Designing a minibinder against an arginine repressor

The target is an arginine repressor from a Deltaproteobacteria bacterium, possibly just one domain of it. The site is a broad, mostly helical surface with some strand and loop, mixing charged and hydrophobic side chains.

Target sequence: MKSRRRNLILKLVRDHQISNQEQLQELLGAQGFDVNQGTLSRDLRGLGVVKRPTADGGARYVRAQPLADHELALANLRALLREVIASQNLLVIKTRVGGAQPVALALDQLLPHGLVGTIAGDDTVLGIVAETTEPQETIEAIWSLVDEGLVNA

Starting binder, 88 residues: SPARRMPDDNDAGLRELQQVYARPIQEFAAQGDENLVLYIIDRAFELGDADLLEAQAREDPEFAELYAFLLPKWQALEAEEEAADREQ

Structure prediction before any mutation:
């Protein structure tokens, strides 16, 4: 629901000159989404959608994308991941204290091969590896993401 | 062969992540793009990285003034959204 709603918001702001939240609410309603003002405000902030002036003196919502989700996920993984240990098809993913949630969220964004899902504690993320994937392959995929973020320009 | 492990104390990585948030906040604030700054604050809270914004504020008085100005605005937007959700 949230993902479908947000994708539709991005399509609507791309394809229409939408000048305020009321207009956007109406367009979403026409597509079957009854979205309250609070949810819409949070969606627009979460998507980096801002209002910009147009050449005709009006205004339009556009997506600014000031911070790439992929790069943010890599930066969190690099900063907070400590260790990845396999126990059969489970991964015990050690993080800095307080780092489990941001690491789990980063892994959900980056989708390393074979990782089915995660549960975050405080300093430990429990990862579930697909039965068809050797856990070491998923461990290597995770560390490859850490190394991707370490490329020095 | 031993399992790969990062240092327990990864100050360099944490400083990098802190700047991933702080640099665009300062840039967009200087441009008057308050809503983009609020977007970045929102991402930090959603991802559990808000402590890095407070760390930056402790180290940089100019950032501290900016954050003290913007954090209550972000909190008010959160409260407004919660109130609107309850009325549905």
């Amino acid at each position: 629901m949230k993902s479908r709603r947000r994708n539709l918001i991005l399509k609507l702001v791309r394809d229409h000159q939408i000048s305020n939240q009321e207009q956007l609410q109406e367009l979403l309603g026409a597509q079957g989404f009854d979205v309250n003002q609070g949810t819409l405000s949070r969606d627009l902030r979460g998507l980096g959608v801002v209002k910009r002036p147009t050449a005709d003196g009006g205004a339009r919502y556009v997506r600014a994308q000031p911070l790439a989700d992929h790069e943010l996920a890599l930066a969190n993984l690099r900063a907070l991941l400590r260790e990845v240990i396999a126990s059969q098809n489970l991964l015990v993913i050690k993080t800095r204290v307080g780092g489990a949630q941001p690491v789990a969220l980063a892994l959900d964004q980056l989708l390393p091969h074979g990782l089915v899902g995660t549960i975050a504690g405080d300093d430990t993320v429990l990862g579930i590896v697909a039965e068809t994937t050797e856990p070491q392959e998923t461990i290597e995929a995770i560390w490859s993401l850490v190394d991707e973020g370490l490329v020095n320009a | 062969s031993p399992a790969r492990r990062m240092p327990d104390d990864n100050d360099a990585g944490l400083r990098e992540l802190q700047q991933v948030y702080a640099r665009p906040i300062q840039e967009f604030a200087a441009q008057g793009d308050e809503n983009l700054v609020l977007y970045i604050i929102d991402r930090a809270f959603e991802l559990g990285d808000a402590d890095l914004l407070e760390a930056q504020a402790r180290e940089d008085p100019e950032f501290a003034e900016l954050y003290a100005f913007l954090l209550p605005k972000w909190q008010a937007l959160e409260a407004e959204e919660e109130a609107a959700d309850r009325e549905q």

Every structure and binding change here is computed, not measured. Each variant mutates the binder and is compared with the current lead, which at first is the starting design.

Can you tell me whether E78Y improves or worsens predicted binding? Neither; it looks neutral. Binder E78, in helix 4, forms salt bridges with target R42 and R45, whereas tyrosine finds no lasting partner. Some other salt bridges also go, while binder I40 settles against target P66 and L67. The glutamate seems dispensable, and the lead stays.

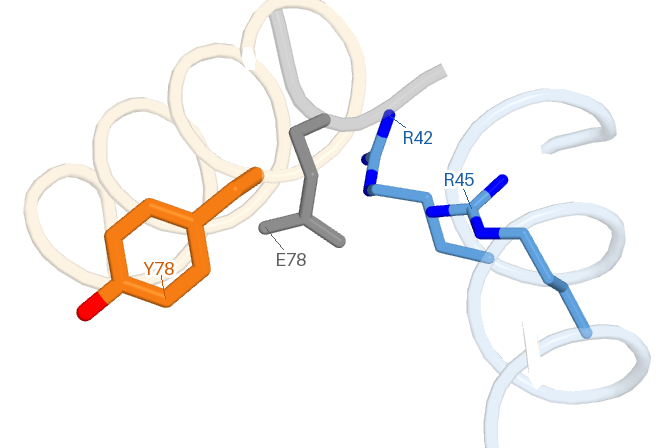
E78Y beside target R42 and R45, with the old side chain gray, the new one orange and target residues blue. These views use one predicted model apiece and draw its polar contacts as dashes; the discussion ignores those that don't recur across predictions.

Is predicted binding gained or reduced with L17S? Reduced, and greatly. Binder L17, in helix 1, rests against target A75, N76 and A79. With serine, the binder cannot be placed reliably. A small polar side chain probably leaves uncovered a patch that leucine shields from water.

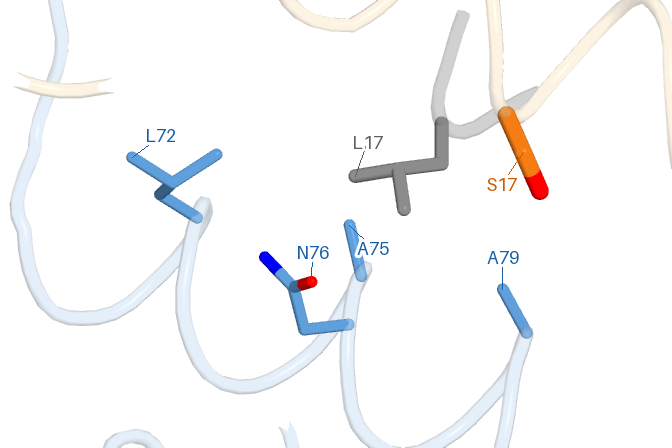
L17S overlaid on the earlier pose, near target L72, A75, N76 and A79.

What is your verdict on D42Y: tighter, looser or the same? Far looser, by prediction. Binder D42, in helix 2, pairs with target R42 and R45, and the variant has no dependable bound arrangement. Tyrosine removes the negative charge and adds a large ring, and either change could be responsible.

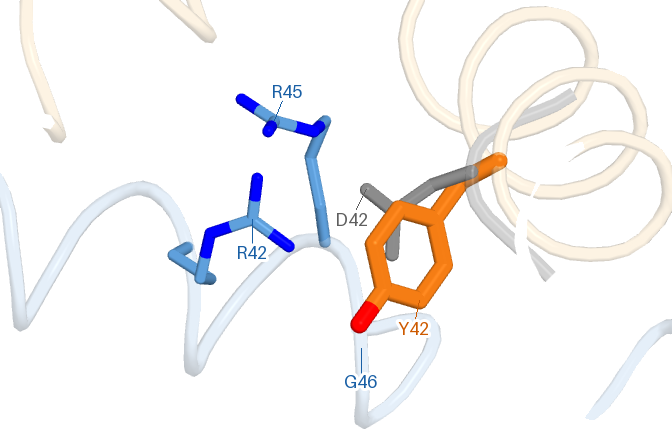
D42Y overlaid on the earlier pose, near target R42, R45 and G46.

Do D8W and L17K together hold the target more firmly than the current lead does? No, far less firmly, the prediction says. Binder D8, in the N-terminal loop, forms a salt bridge with target R82 that tryptophan cannot make, and lysine brings charge to the patch under binder L17. The variant's placement is uncertain. The result fits a need for a hydrophobic residue at 17, but the two effects cannot be separated.

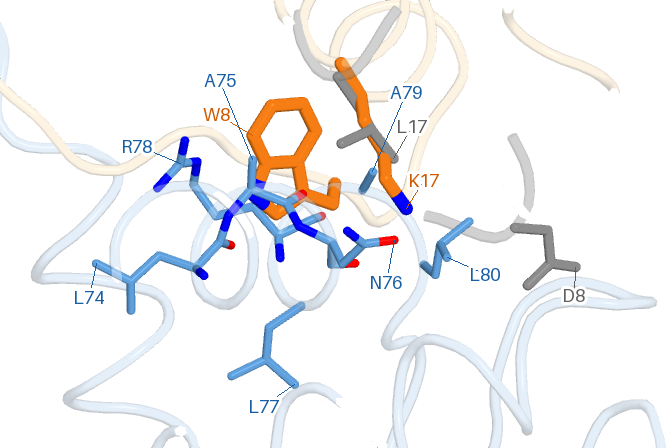
L17K, from the variant with D8W, overlaid on the earlier pose near target A75, N76 and A79.

Can you tell me whether R4M with R5A improves or worsens the modelled binding? It worsens it sharply. In the binder's loop, R4 lies against target W143 and pairs with target D147, while R5 pairs with target E83. Both positive charges go, and no convincing complex emerges. These arginines may help tether the loop, though we cannot tell which matters more.

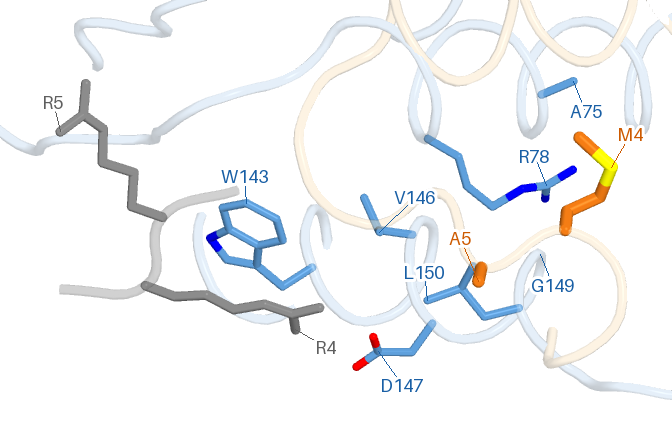
R4M and R5A overlaid on the earlier pose, with target W143, V146 and D147 among the residues drawn.

Is binding expected to be gained or reduced with E78R? Neither; it is about unchanged. The salt bridges to target R42 and R45 vanish, and the new arginine has no stable contact. As with tyrosine, binder I40 meets target P66 and L67. Even charge reversal is tolerated, suggesting that position 78 contributes little.

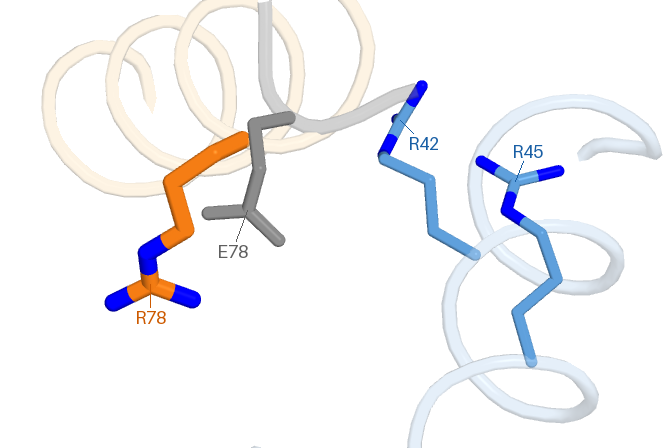
E78R beside target R42 and R45.

Your verdict on A84T: tighter, looser or the same? The same, as computed. Binder A84, in helix 4, only grazes target G38, while the larger threonine rests against target N36 and G38. Elsewhere, binder D42 loses its bridge to target R42, and binder R43 its bridge to target D69. Gains and losses may cancel, and the starting design remains the lead.

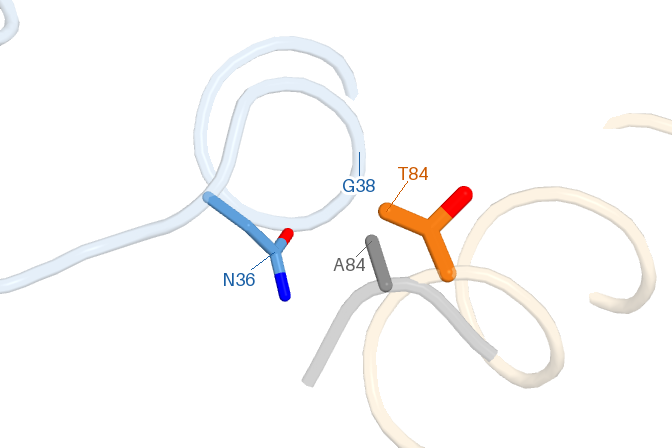
A84T beside target N36 and G38.

I'm curious: does P24Q leave the target more firmly bound? Yes, more firmly in the prediction. Binder P24, in helix 1, has no consistent target contact. Glutamine reaches target A68 and L72 and hydrogen-bonds to E71 and the A68 backbone. Binder V20 and R23 also engage target E71, although some contacts elsewhere are lost, including binder F28 with target P66. The flexible amide probably helps by supplying hydrogen bonds that proline cannot, and removing proline may also ease the helix. This variant becomes the current lead.

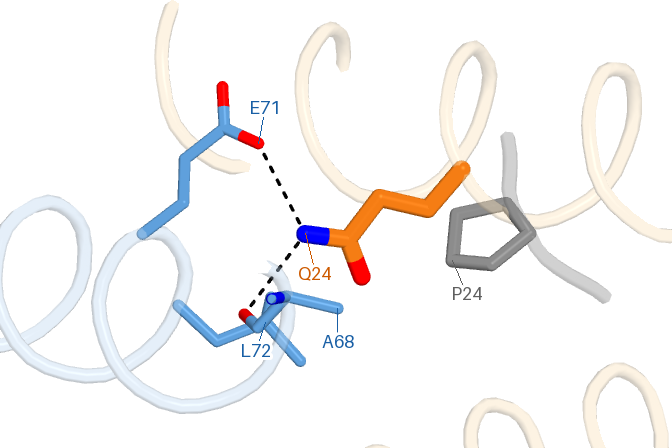
P24Q beside target A68, E71 and L72.

Can you tell me whether N10D with Y21H improves or worsens predicted binding? It worsens it greatly. Binder N10, in the loop, hydrogen-bonds to the backbone of target A79, and binder Y21, in helix 1, leans on target L72. The variant cannot be positioned with confidence. Aspartate lacks asparagine's side-chain hydrogen-bond donor, and histidine is smaller and more polar than tyrosine, so either could be the cause.

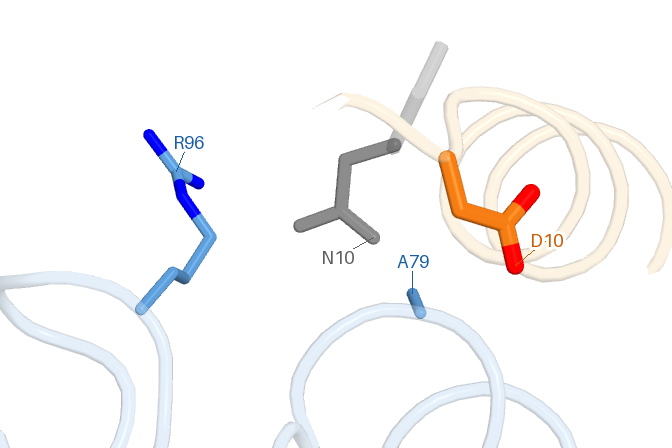
N10D overlaid on the earlier pose, near target A79 and R96.

Is modelled binding gained or reduced with E16M and R23F? Reduced by a wide margin. On helix 1, binder E16 pairs with target R78, and binder R23 with target E71. Neither hydrophobic replacement can form a salt bridge, and the binding mode becomes uncertain. Matching charges along this helix probably matter, though neither mutation is tested alone.

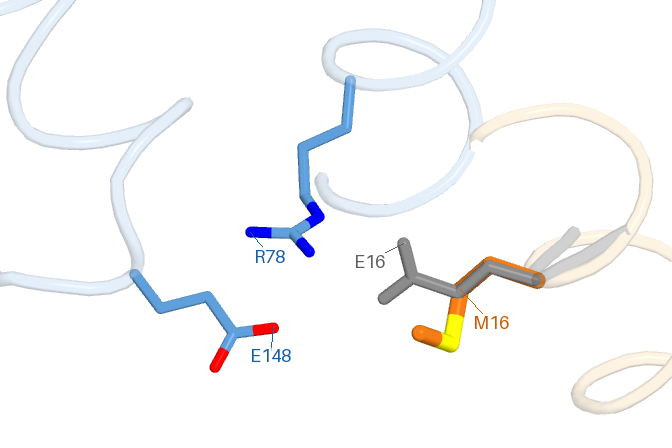
E16M overlaid on the earlier pose, near target R78 and E148.

How would you call A3P: tighter, looser or the same? The same, by prediction. Binder A3, in the loop, brushes target V84, and proline brushes target E83 and V84. Such glancing contact seems to count for little, and the lead is unchanged.

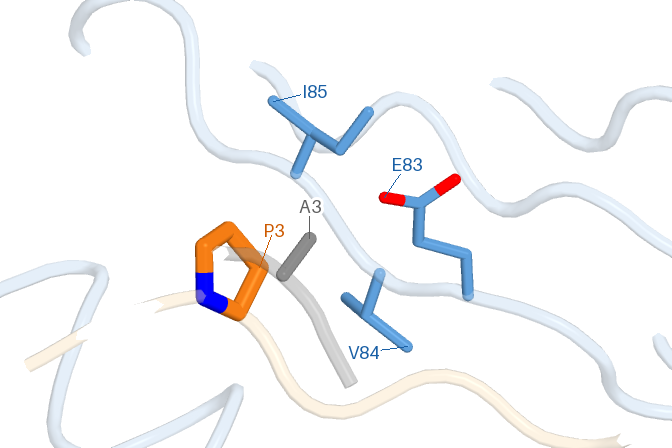
A3P beside target E83, V84 and I85.

Do L14A and E81K leave the target more firmly bound than the current lead does? No, less firmly in the model. Binder L14, in helix 1, lightly touches target A79, L80 and R96, and alanine keeps only the touch on A79. Binder E81, in helix 4, contacts target R42 and pairs with target R45, whereas lysine holds on to neither. Charge repulsion, the smaller side chain at 14, or both could explain the drop.

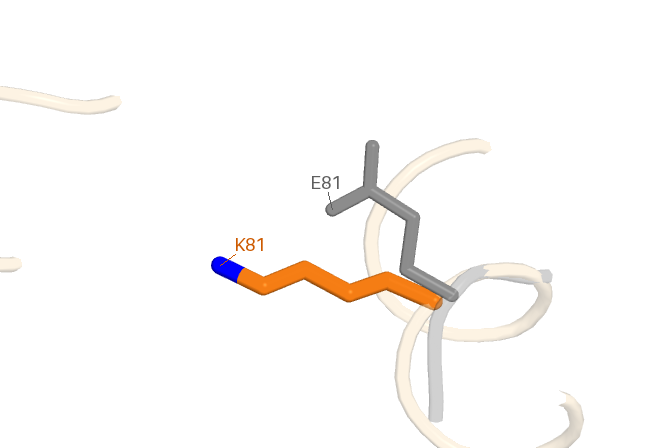
E81K with the old binder overlaid on the new pose, where no target residue is near enough to draw.

Can you tell me whether E81M improves or worsens predicted binding? Neither; it looks neutral. Methionine gives up the salt bridge to target R45 and only skims target R42. Losing that bridge is therefore unlikely to explain the previous drop by itself, which leaves the added positive charge or L14A under suspicion.

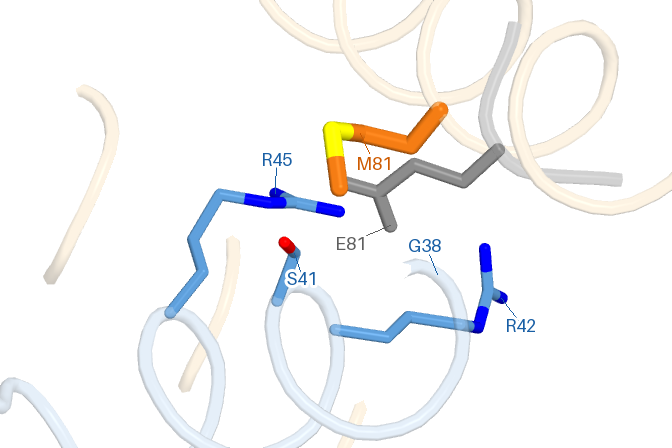
E81M beside target G38, S41, R42 and R45.

Is predicted binding gained or reduced with N35D and L47Y? Gained. Both lie in helix 2, and position 35 makes no sustained target contact before or after. Binder L47 meets only target P102, while tyrosine spreads across target N76, P102, L105 and A106. Binder R43, E46 and D49 gain contacts with target L72, Q101 and N76 respectively, as some helix 1 contacts fall away. The larger ring filling this mostly hydrophobic patch is a plausible reason, but N35D may contribute. Both mutations join P24Q in the current lead.

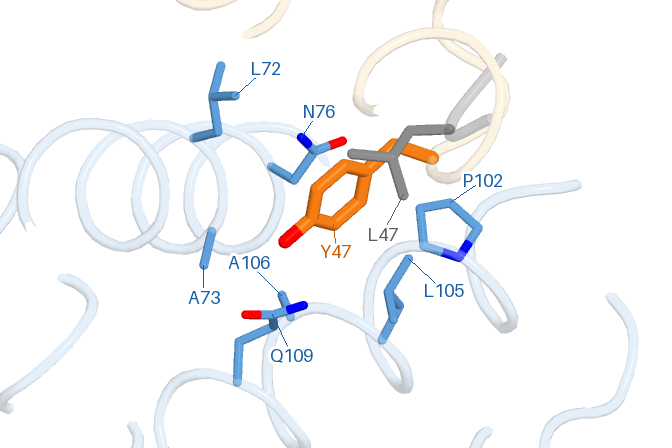
L47Y amid target residues including N76, P102, L105 and A106.

And your verdict on M6L with R43H: tighter, looser or the same? Looser, as computed. Binder M6, in the loop, nestles against target L81, R82 and W143. Leucine keeps the backbone hydrogen bond to R82 but fits closely only against W143. At binder position 43, in helix 2, histidine touches target L72 as arginine does. Losing methionine's long, flexible reach is the more visible change, although R43H cannot be excluded.

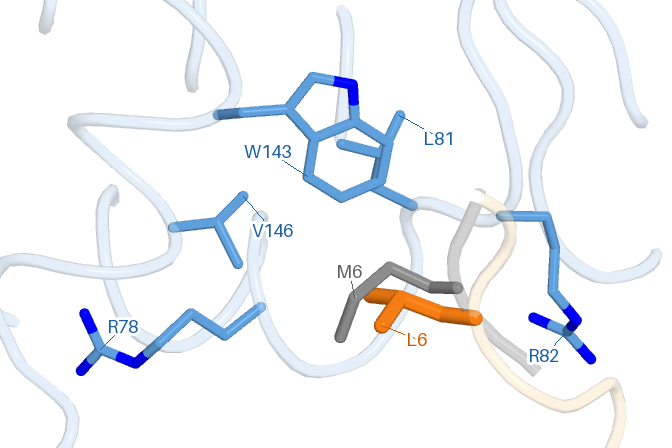
M6L beside target residues including L81, R82 and W143.

I'm curious whether A3P, made on this newer lead, holds the target more firmly; what would you say? No, just as firmly, by prediction. Alanine now grazes target E83, and proline grazes target E83 and V84. The position again appears peripheral, and the mutation is not kept.

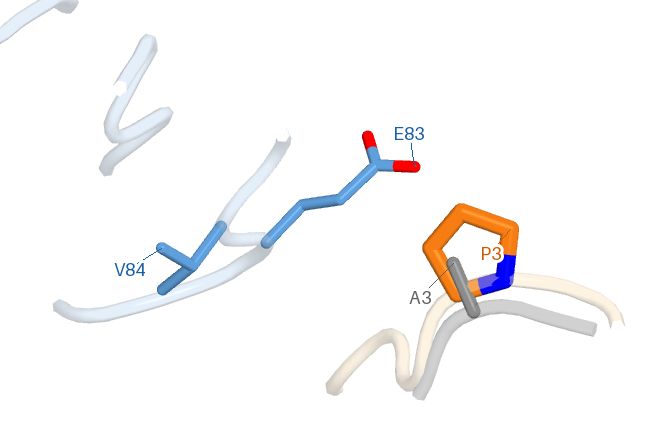
A3P beside target E83 and V84.

Can you tell me whether D49N improves or worsens the modelled binding? Neither; it looks neutral. Binder D49, in helix 3, hydrogen-bonds to target N76, and asparagine does the same. Binder L14 also comes against target R96. The bond evidently needs no negative charge, and the lead stays.

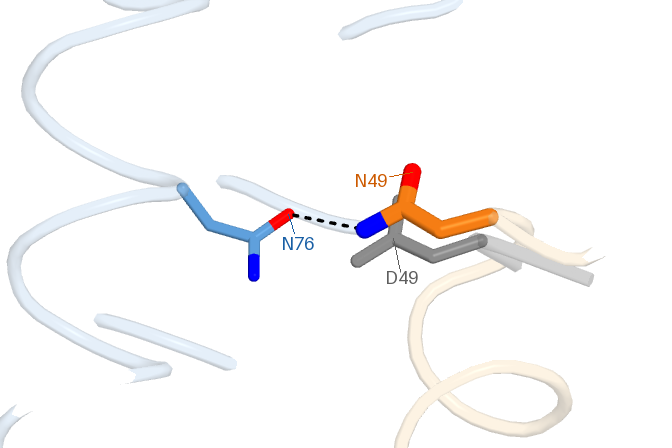
D49N beside target N76.

Is predicted binding gained or reduced with Y21H and D49Q? Neither; it is about unchanged. Histidine rests on target L72 as tyrosine does, and glutamine preserves the hydrogen bond to target N76. Elsewhere, binder V20 gains contact with target L72, while binder Q24 and R43 lose it. Tolerance of Y21H here points toward N10D as the cause of the earlier large drop, though the backgrounds differ. Neither mutation is kept.

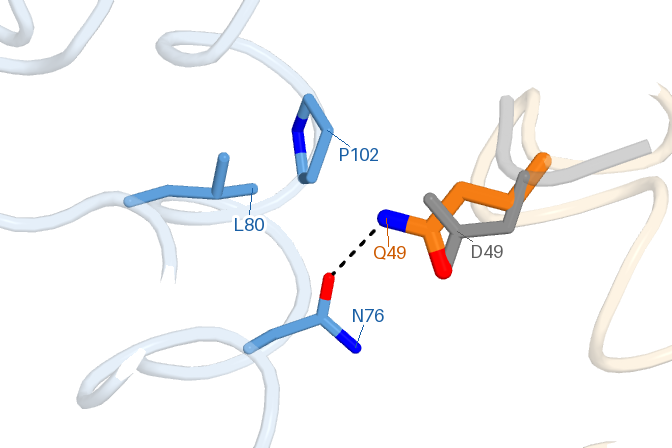
D49Q beside target N76, L80 and P102.

The best design overall carries P24Q, N35D and L47Y. It is predicted to bind far better than the start, with a confidently modelled interface.

Final sequence: SPARRMPDDNDAGLRELQQVYARQIQEFAAQGDEDLVLYIIDRAFEYGDADLLEAQAREDPEFAELYAFLLPKWQALEAEEEAADREQ

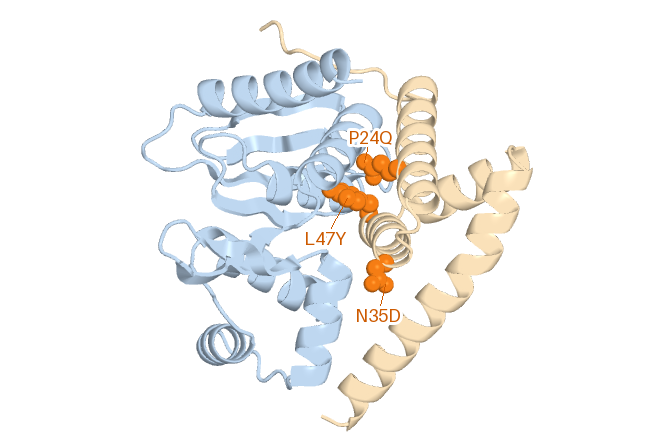
The whole final complex, with the target pale blue, the binder pale orange and the side chains that differ from the start as orange spheres.

What does this target want from a binder? Along helix 1, the predictions favor a hydrophobic residue at 17 against target A75 and N76, and glutamine at 24 to hydrogen-bond with target A68 and E71. On helix 2 they favor keeping aspartate at 42, which in the final model pairs with target K2 and R6, and a large aromatic at 47 over target P102, L105 and A106, tested only alongside N35D.

Paired mutations suggest, less surely, keeping binder R4, R5 and M6 along the target surface formed by R82, E83, W143 and D147, and the hydrogen-bond donor of binder N10. The same goes for binder D8, E16 and R23, which face the opposite charges of target R82, R78 and E71. Binder position 49 accepts any of the tested side chains that hydrogen-bond to target N76, and positions 3, 78 and 84 tolerate the changes tried.

The predictions argue against a small polar residue at 17, tyrosine at 42, and stripping charges from the loop or helix 1. They also warrant caution with lysine at 81 or alanine at 14, and with leucine at 6 or histidine at 43.